Client: My target is the DNA-binding-domain protein of a bacterial methylated-DNA-[protein]-cysteine S-methyltransferase: MSRFAYVNGLYDRIYSTVHHVPAGQVATYAQIARIVGRCTARAVGYAMAALPCDTDVPWHRVINSQGKISPRRCGEGSARQRQLLEGEDIRFDQQGRVDLSVVGWAGPE

My starting design is a 70-residue minibinder: MKLKDLSIEELEELKDKFERLFNGEIEDDDEAMEIIRRIDRLTGDEGDESPAQYFEIMDLIKKLIKEKEQ

Here is the predicted structure of the unmutated complex.
Amino acid sequence: MSRFAYVNGLYDRIYSTVHHVPAGQVATYAQIARIVGRCTARAVGYAMAALPCDTDVPWHRVINSQGKISPRRCGEGSARQRQLLEGEDIRFDQQGRVDLSVVGWAGPE
Amino acid sequence: MKLKDLSIEELEELKDKFERLFNGEIEDDDEAMEIIRRIDRLTGDEGDESPAQYFEIMDLIKKLIKEKEQ
Repeated sequence: MSRFAYVNGLYDRIYSTVHHVPAGQVATYAQIARIVGRCTARAVGYAMAALPCDTDVPWHRVINSQGKISPRRCGEGSARQRQLLEGEDIRFDQQGRVDLSVVGWAGPE
Repeated sequence: MKLKDLSIEELEELKDKFERLFNGEIEDDDEAMEIIRRIDRLTGDEGDESPAQYFEIMDLIKKLIKEKEQ
């Protein structure tokens, strides 16, 4: 059974936007929602959760407004997301937060 | 009105719609957003977003259905 139809729709617009977040930068759920339009941060969260485990969408670059990572259902959750971000030279403080003023994505163009 | 206030029939309907939304089976964006807004109203919209919210809400819906069937 095909898990998703990606041709048109809300999830396709969200995933397309997330693909634009460069390595070494992050975006918040709310930021993605604003760019997508007619969308909410919660919708972005659902879309990230719906991705298959072997996706090429860089879901690891989407984090909450506190600068903290959020678990997905696949793999080890936040540990995996942290590993991917650290592999892109993003640093976490002792409270598990990144500095959005340093690594936050400015948006497209 | 909150999730706990819904009838078994209403909870089953909501569960089906939310599951179809999550699986990407709702092609119409306005329909998809209407389901999301309905969930938001019934659960409240607080704090930071997390991908885990879908599973937490679905688990709660399933729990409520089971409790009302007793």

How does it sit?

Consultant: Binder helix 1 rests F18 on target Y46 and F22 on target A49 and A50. Helix 2 forms salt bridges from D29, D30 and D40 to target R13, R38 and R42, while its M33 and I36 cover target L10 and A43. Loop residue D48 hydrogen-bonds to target S65, and helix 3 sets P51 against target Y29. All structures and outcomes here are computed, by comparing predicted interfaces, rather than measured.

Client: Does E27Q with D30W reduce affinity?

Consultant: Yes, predicted affinity drops, so the start remains the incumbent, our best so far. Binder position 27 only grazes the target either way. W30 loses the salt bridge to target R38 and finds no steady replacement, a likely cost.

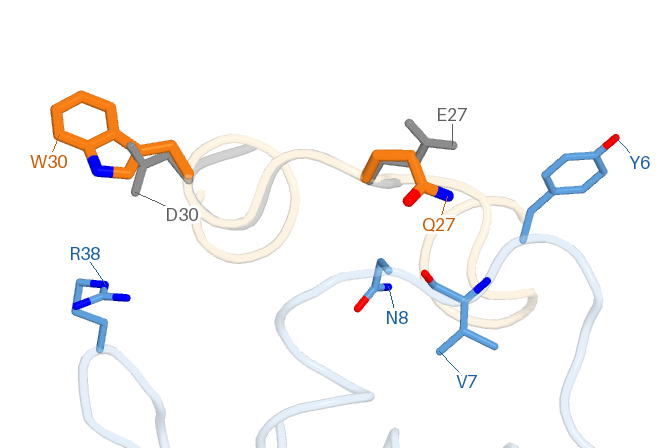
E27Q and D30W near target Y6, V7, N8 and R38, with old side chains gray, new ones orange and target residues blue. The close-ups each come from a single predicted structure, whose polar contacts are dashed; the text follows the consensus of the predictions, so the two can differ.

Client: Suppose L21F and E49D are present. Is the binder poorer?

Consultant: No, it is predicted to be about as good, and the incumbent stays. Binder F21 trades a backbone hydrogen bond to target Y11 for packing on Y11 and Y46. The shorter binder D49 still meets target Y29 and A41 but loses the backbone bond to S70.

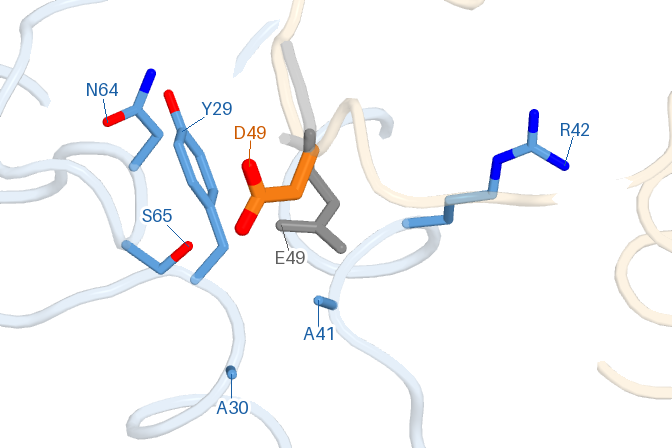
E49D beside target Y29, A41 and N64.

Client: Can the L21F, F22P variant out-bind the incumbent?

Consultant: No, it is predicted to fall far short. Binder F21 meets target Y11, while P22 keeps target A50 but loses A49. Since F21 is tolerated in the previous variant, suspicion falls on proline, which can distort a helix.

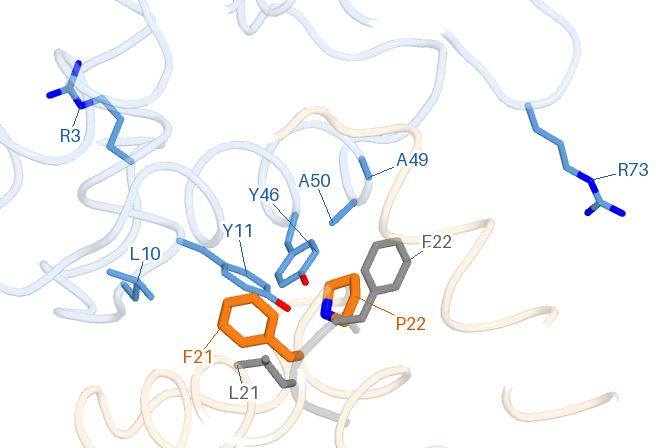
L21F and F22P near target Y11, A49 and A50.

Client: Would S50T with Q53F be preferred?

Consultant: No, the incumbent is predicted to bind better. Binder position 50 stays marginal, and F53 settles on target S70. Binder E49 loses target Y29 and A41, suggesting that the new ring displaces the loop.

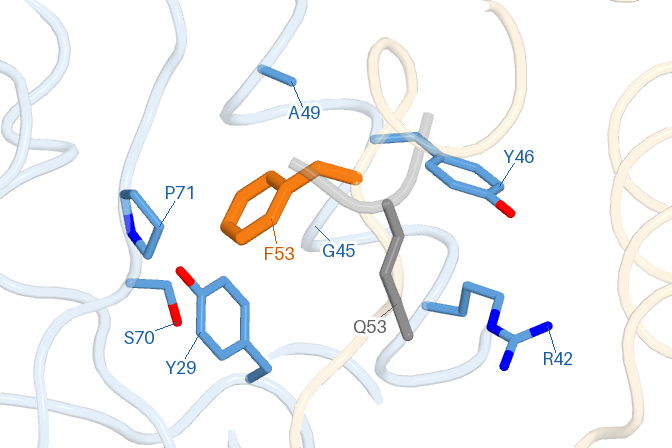
Q53F near target R42, Y46 and S70.

Client: Does E27D with I57F lower affinity?

Consultant: Yes, modelled affinity decreases. Binder D27 remains peripheral, and F57 loses isoleucine's light touch on target Y46. Such small contact changes hardly explain the result.

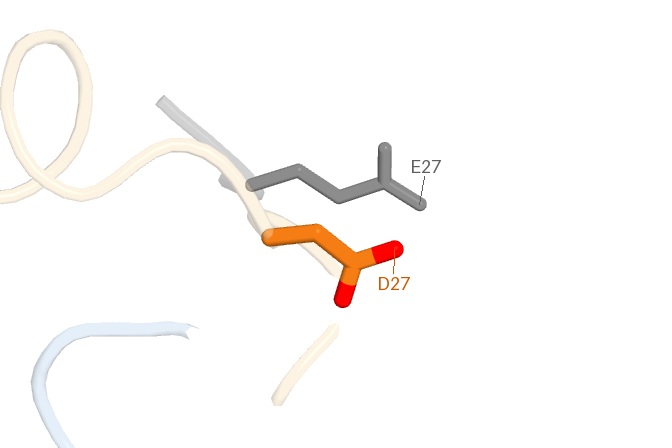
E27D, with no target residue close enough to draw.

Client: Suppose the binder carries G24Q and E49G. Is it poorer?

Consultant: No, it is predicted to be better, and becomes the incumbent. Where glycine only brushes target Y11, binder Q24 lies against target Y6 and Y11 and hydrogen-bonds to Y15. Binder G49 gives up glutamate's packing, but P51 gains target M48. Either the new amide or a more flexible loop could be responsible.

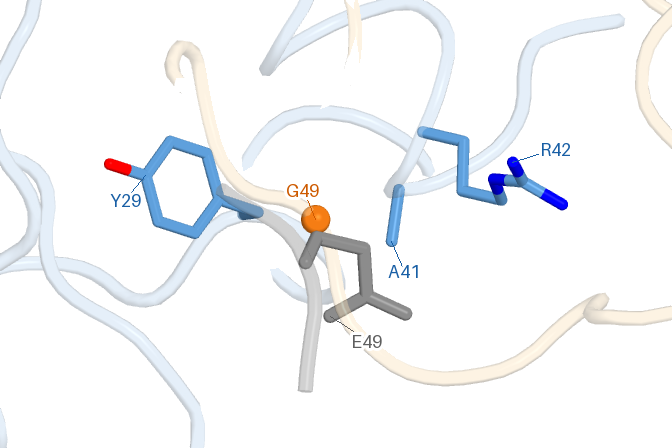
E49G beside target Y29, A41 and R42.

Client: Can Q53Y with Y54F out-bind this new incumbent?

Consultant: No, it falls short in the prediction. Binder F54 gains packing on target Y46, while Y53, like glutamine, only skims target R42 and Y46. The contacts leave this loss unexplained.

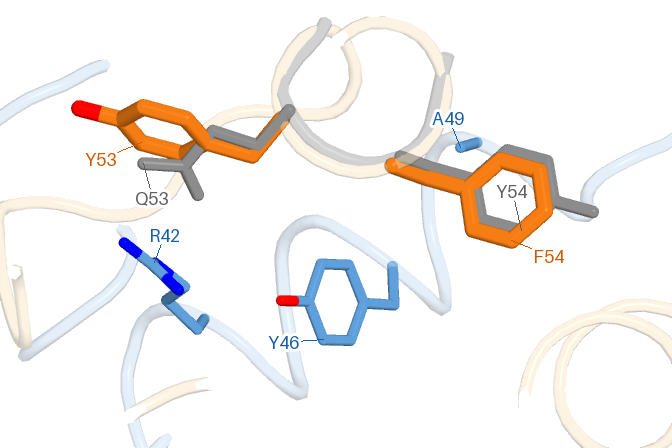
Q53Y and Y54F near target R42, Y46 and A49.

Client: Would G49W with A52M be the better choice?

Consultant: No, the incumbent is expected to bind far better. Both small residues have only faint contact, whereas W49 presses on target A41 and R42, and M52 on target P71, R72 and R73. More contact need not mean a better fit, and the bulk may crowd this region.

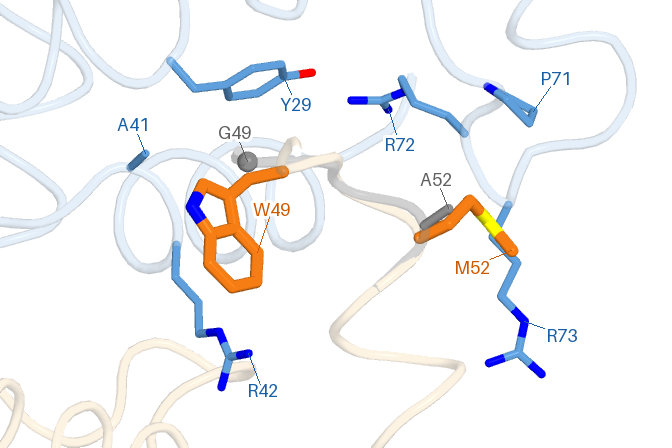
G49W and A52M among target A41, R42, P71, R72 and R73.

Client: Does D45P with G49M cost affinity?

Consultant: No, predicted affinity holds steady, and neither mutation is kept. Binder P45 loses a backbone hydrogen bond to target R42, and D48 loses its bonds to target S65. Binder M49 may compensate by packing on target Y29, A41 and R42 and bonding through its backbone to S70.

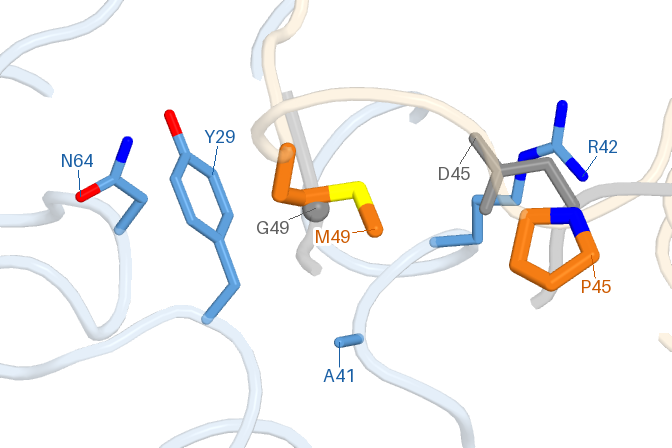
D45P and G49M near target Y29, A41, R42 and N64.

Client: Suppose I36V and Q53N go in. Does binding suffer?

Consultant: No, predicted binding improves, and both carry forward. The smaller binder V36 keeps target A43 but releases Y46, which binder N53 now meets more closely than glutamine does. Binder A32 also gains target L10, so shorter side chains may let the helices settle closer.

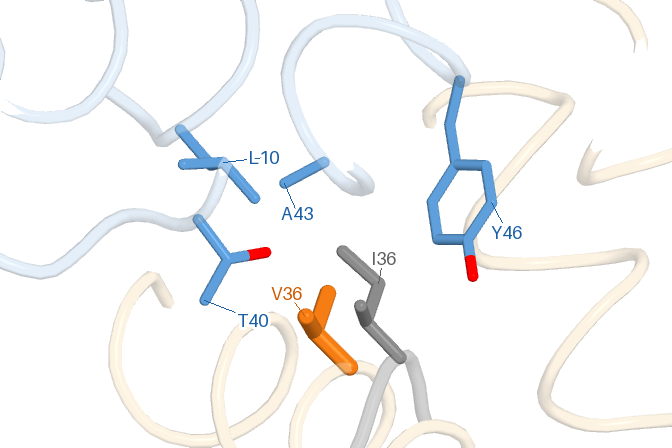
I36V near target L10, A43 and Y46.

Client: Can M33L with V36I beat that incumbent?

Consultant: No, its predicted binding is weaker. Binder I36 regains target Y46, but branched L33 keeps only target R38, losing methionine's contacts with target L10 and C39. Lost reach, restored bulk or both may be to blame.

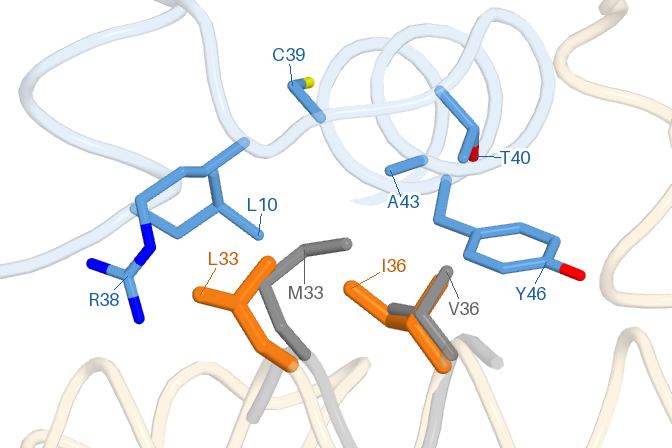
M33L and V36I among target L10, R38, C39 and Y46.

Client: Would the D48L, Y54I variant be preferred?

Consultant: No, the incumbent is predicted to bind far better. Binder position 54 touches target Y46 either way. Binder L48 shifts to target Q66 and cannot replace aspartate's hydrogen bonds to the side chain and backbone of target S65, a plausible part of the loss.

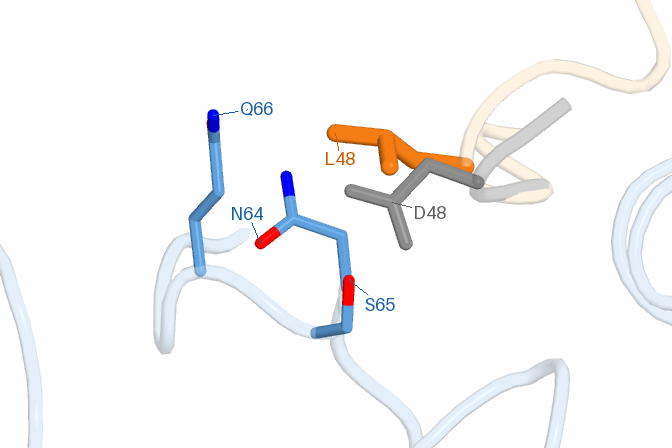
D48L beside target N64, S65 and Q66.

Client: Does F22H with E27R reduce affinity?

Consultant: No, predicted affinity rises, making this the incumbent. Binder H22 preserves the ring contact with target A49 and A50. Binder R27 replaces a barely engaged acid and forms a salt bridge with target D12. That charge match is an attractive explanation, though neither mutation is tested alone.

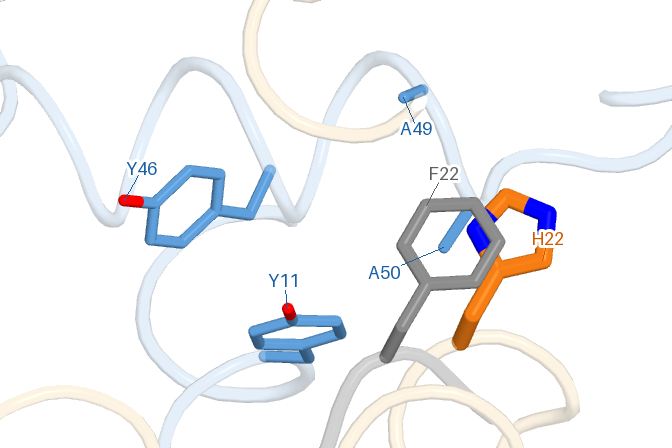
F22H near target Y46, A49 and A50.

Client: Suppose G49E and S50R are added. Is the binder poorer?

Consultant: Yes, it is modelled as poorer. Binder E49 exchanges glycine's faint contacts for target N64 and Q66, while R50 loses even serine's light touch. Binder H22 also leaves target A49, hinting at a shifted pose.

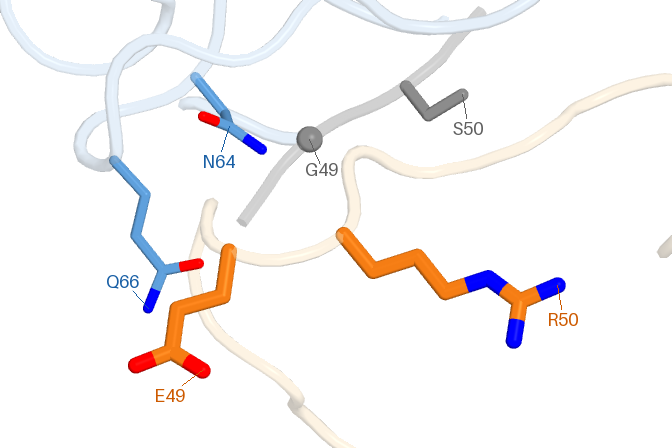
G49E and S50R near target N64 and Q66, with the old binder laid onto the new pose.

Client: Can Q24G with S50D out-bind the incumbent?

Consultant: No, the prediction is a tie, so the incumbent stays. Binder position 50 remains marginal, and G24 loses hydrogen bonds to target Y15 and the A50 backbone. Those bonds may be dispensable, unless D50 somehow compensates.

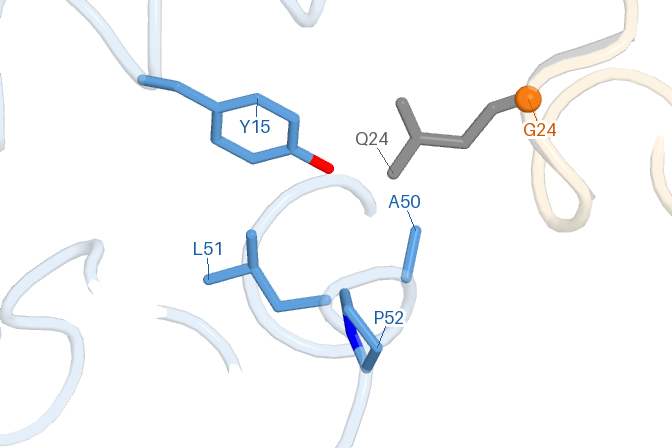
Q24G near target Y15 and A50.

Client: Would F18Y with E46I be preferred?

Consultant: No, the incumbent's predicted binding is far better. Binder Y18 still rests on target Y46, and binder I46 loses a faint contact with target R42. Binder M33 and V36 lose target R38 and L10, respectively. The added hydroxyl may disturb the packing, but the cause is uncertain.

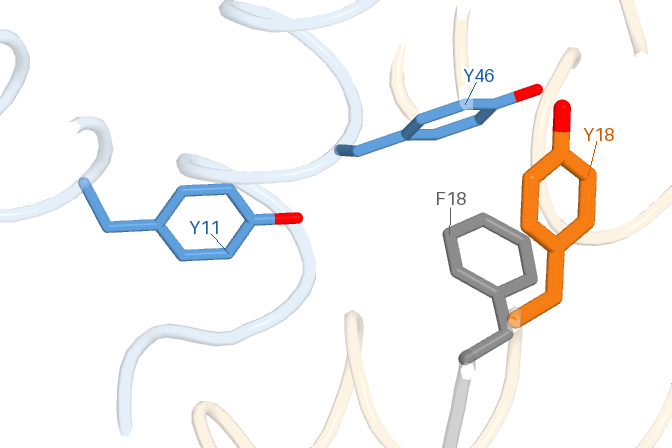
F18Y beside target Y11 and Y46.

Client: Which design is best overall?

Consultant: The one carrying F22H, G24Q, E27R, I36V, E49G and Q53N, which has a confidently modelled interface and is predicted to bind far better than the start: MKLKDLSIEELEELKDKFERLHNQEIRDDDEAMEIVRRIDRLTGDEGDGSPANYFEIMDLIKKLIKEKEQ

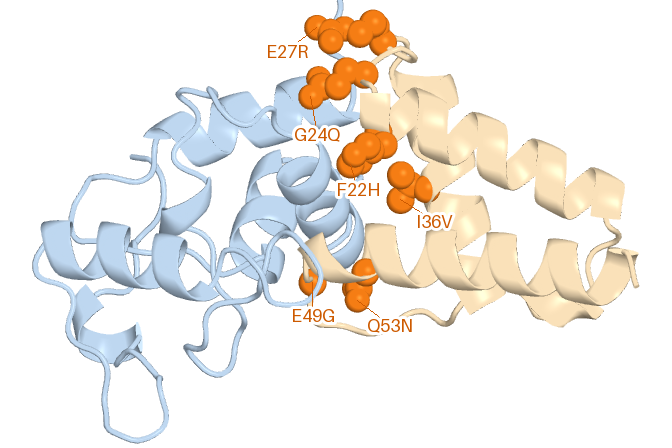
The final complex, with the target pale blue, the binder pale orange and side chains that differ from the start as orange spheres.

Client: What does this target want from a binder?

Consultant: The mutations come in pairs, so individual roles are inferred. The predictions favor complementary charges: binder acids at 29, 30 and 40 facing target R13, R38 and R42, and arginine at 27 facing target D12. They also favor moderately sized packing groups, with binder F18, V36, I39, N53 and I57 around target Y46, flexible M33 on target L10, a ring at 22 on target A49 and A50, and P51 on target Y29.

In the binder's loop, they favor aspartate at 48 to hydrogen-bond with target S65, although one variant loses those bonds and still ties. Glycine suits binder position 49, methionine appears tolerable there, and glutamine at 24 seems optional. They disfavor variants with proline at 22, aromatics at 53, hydrophobic replacements for D30 or D48, bulk at both 49 and 52, or F18Y paired with E46I.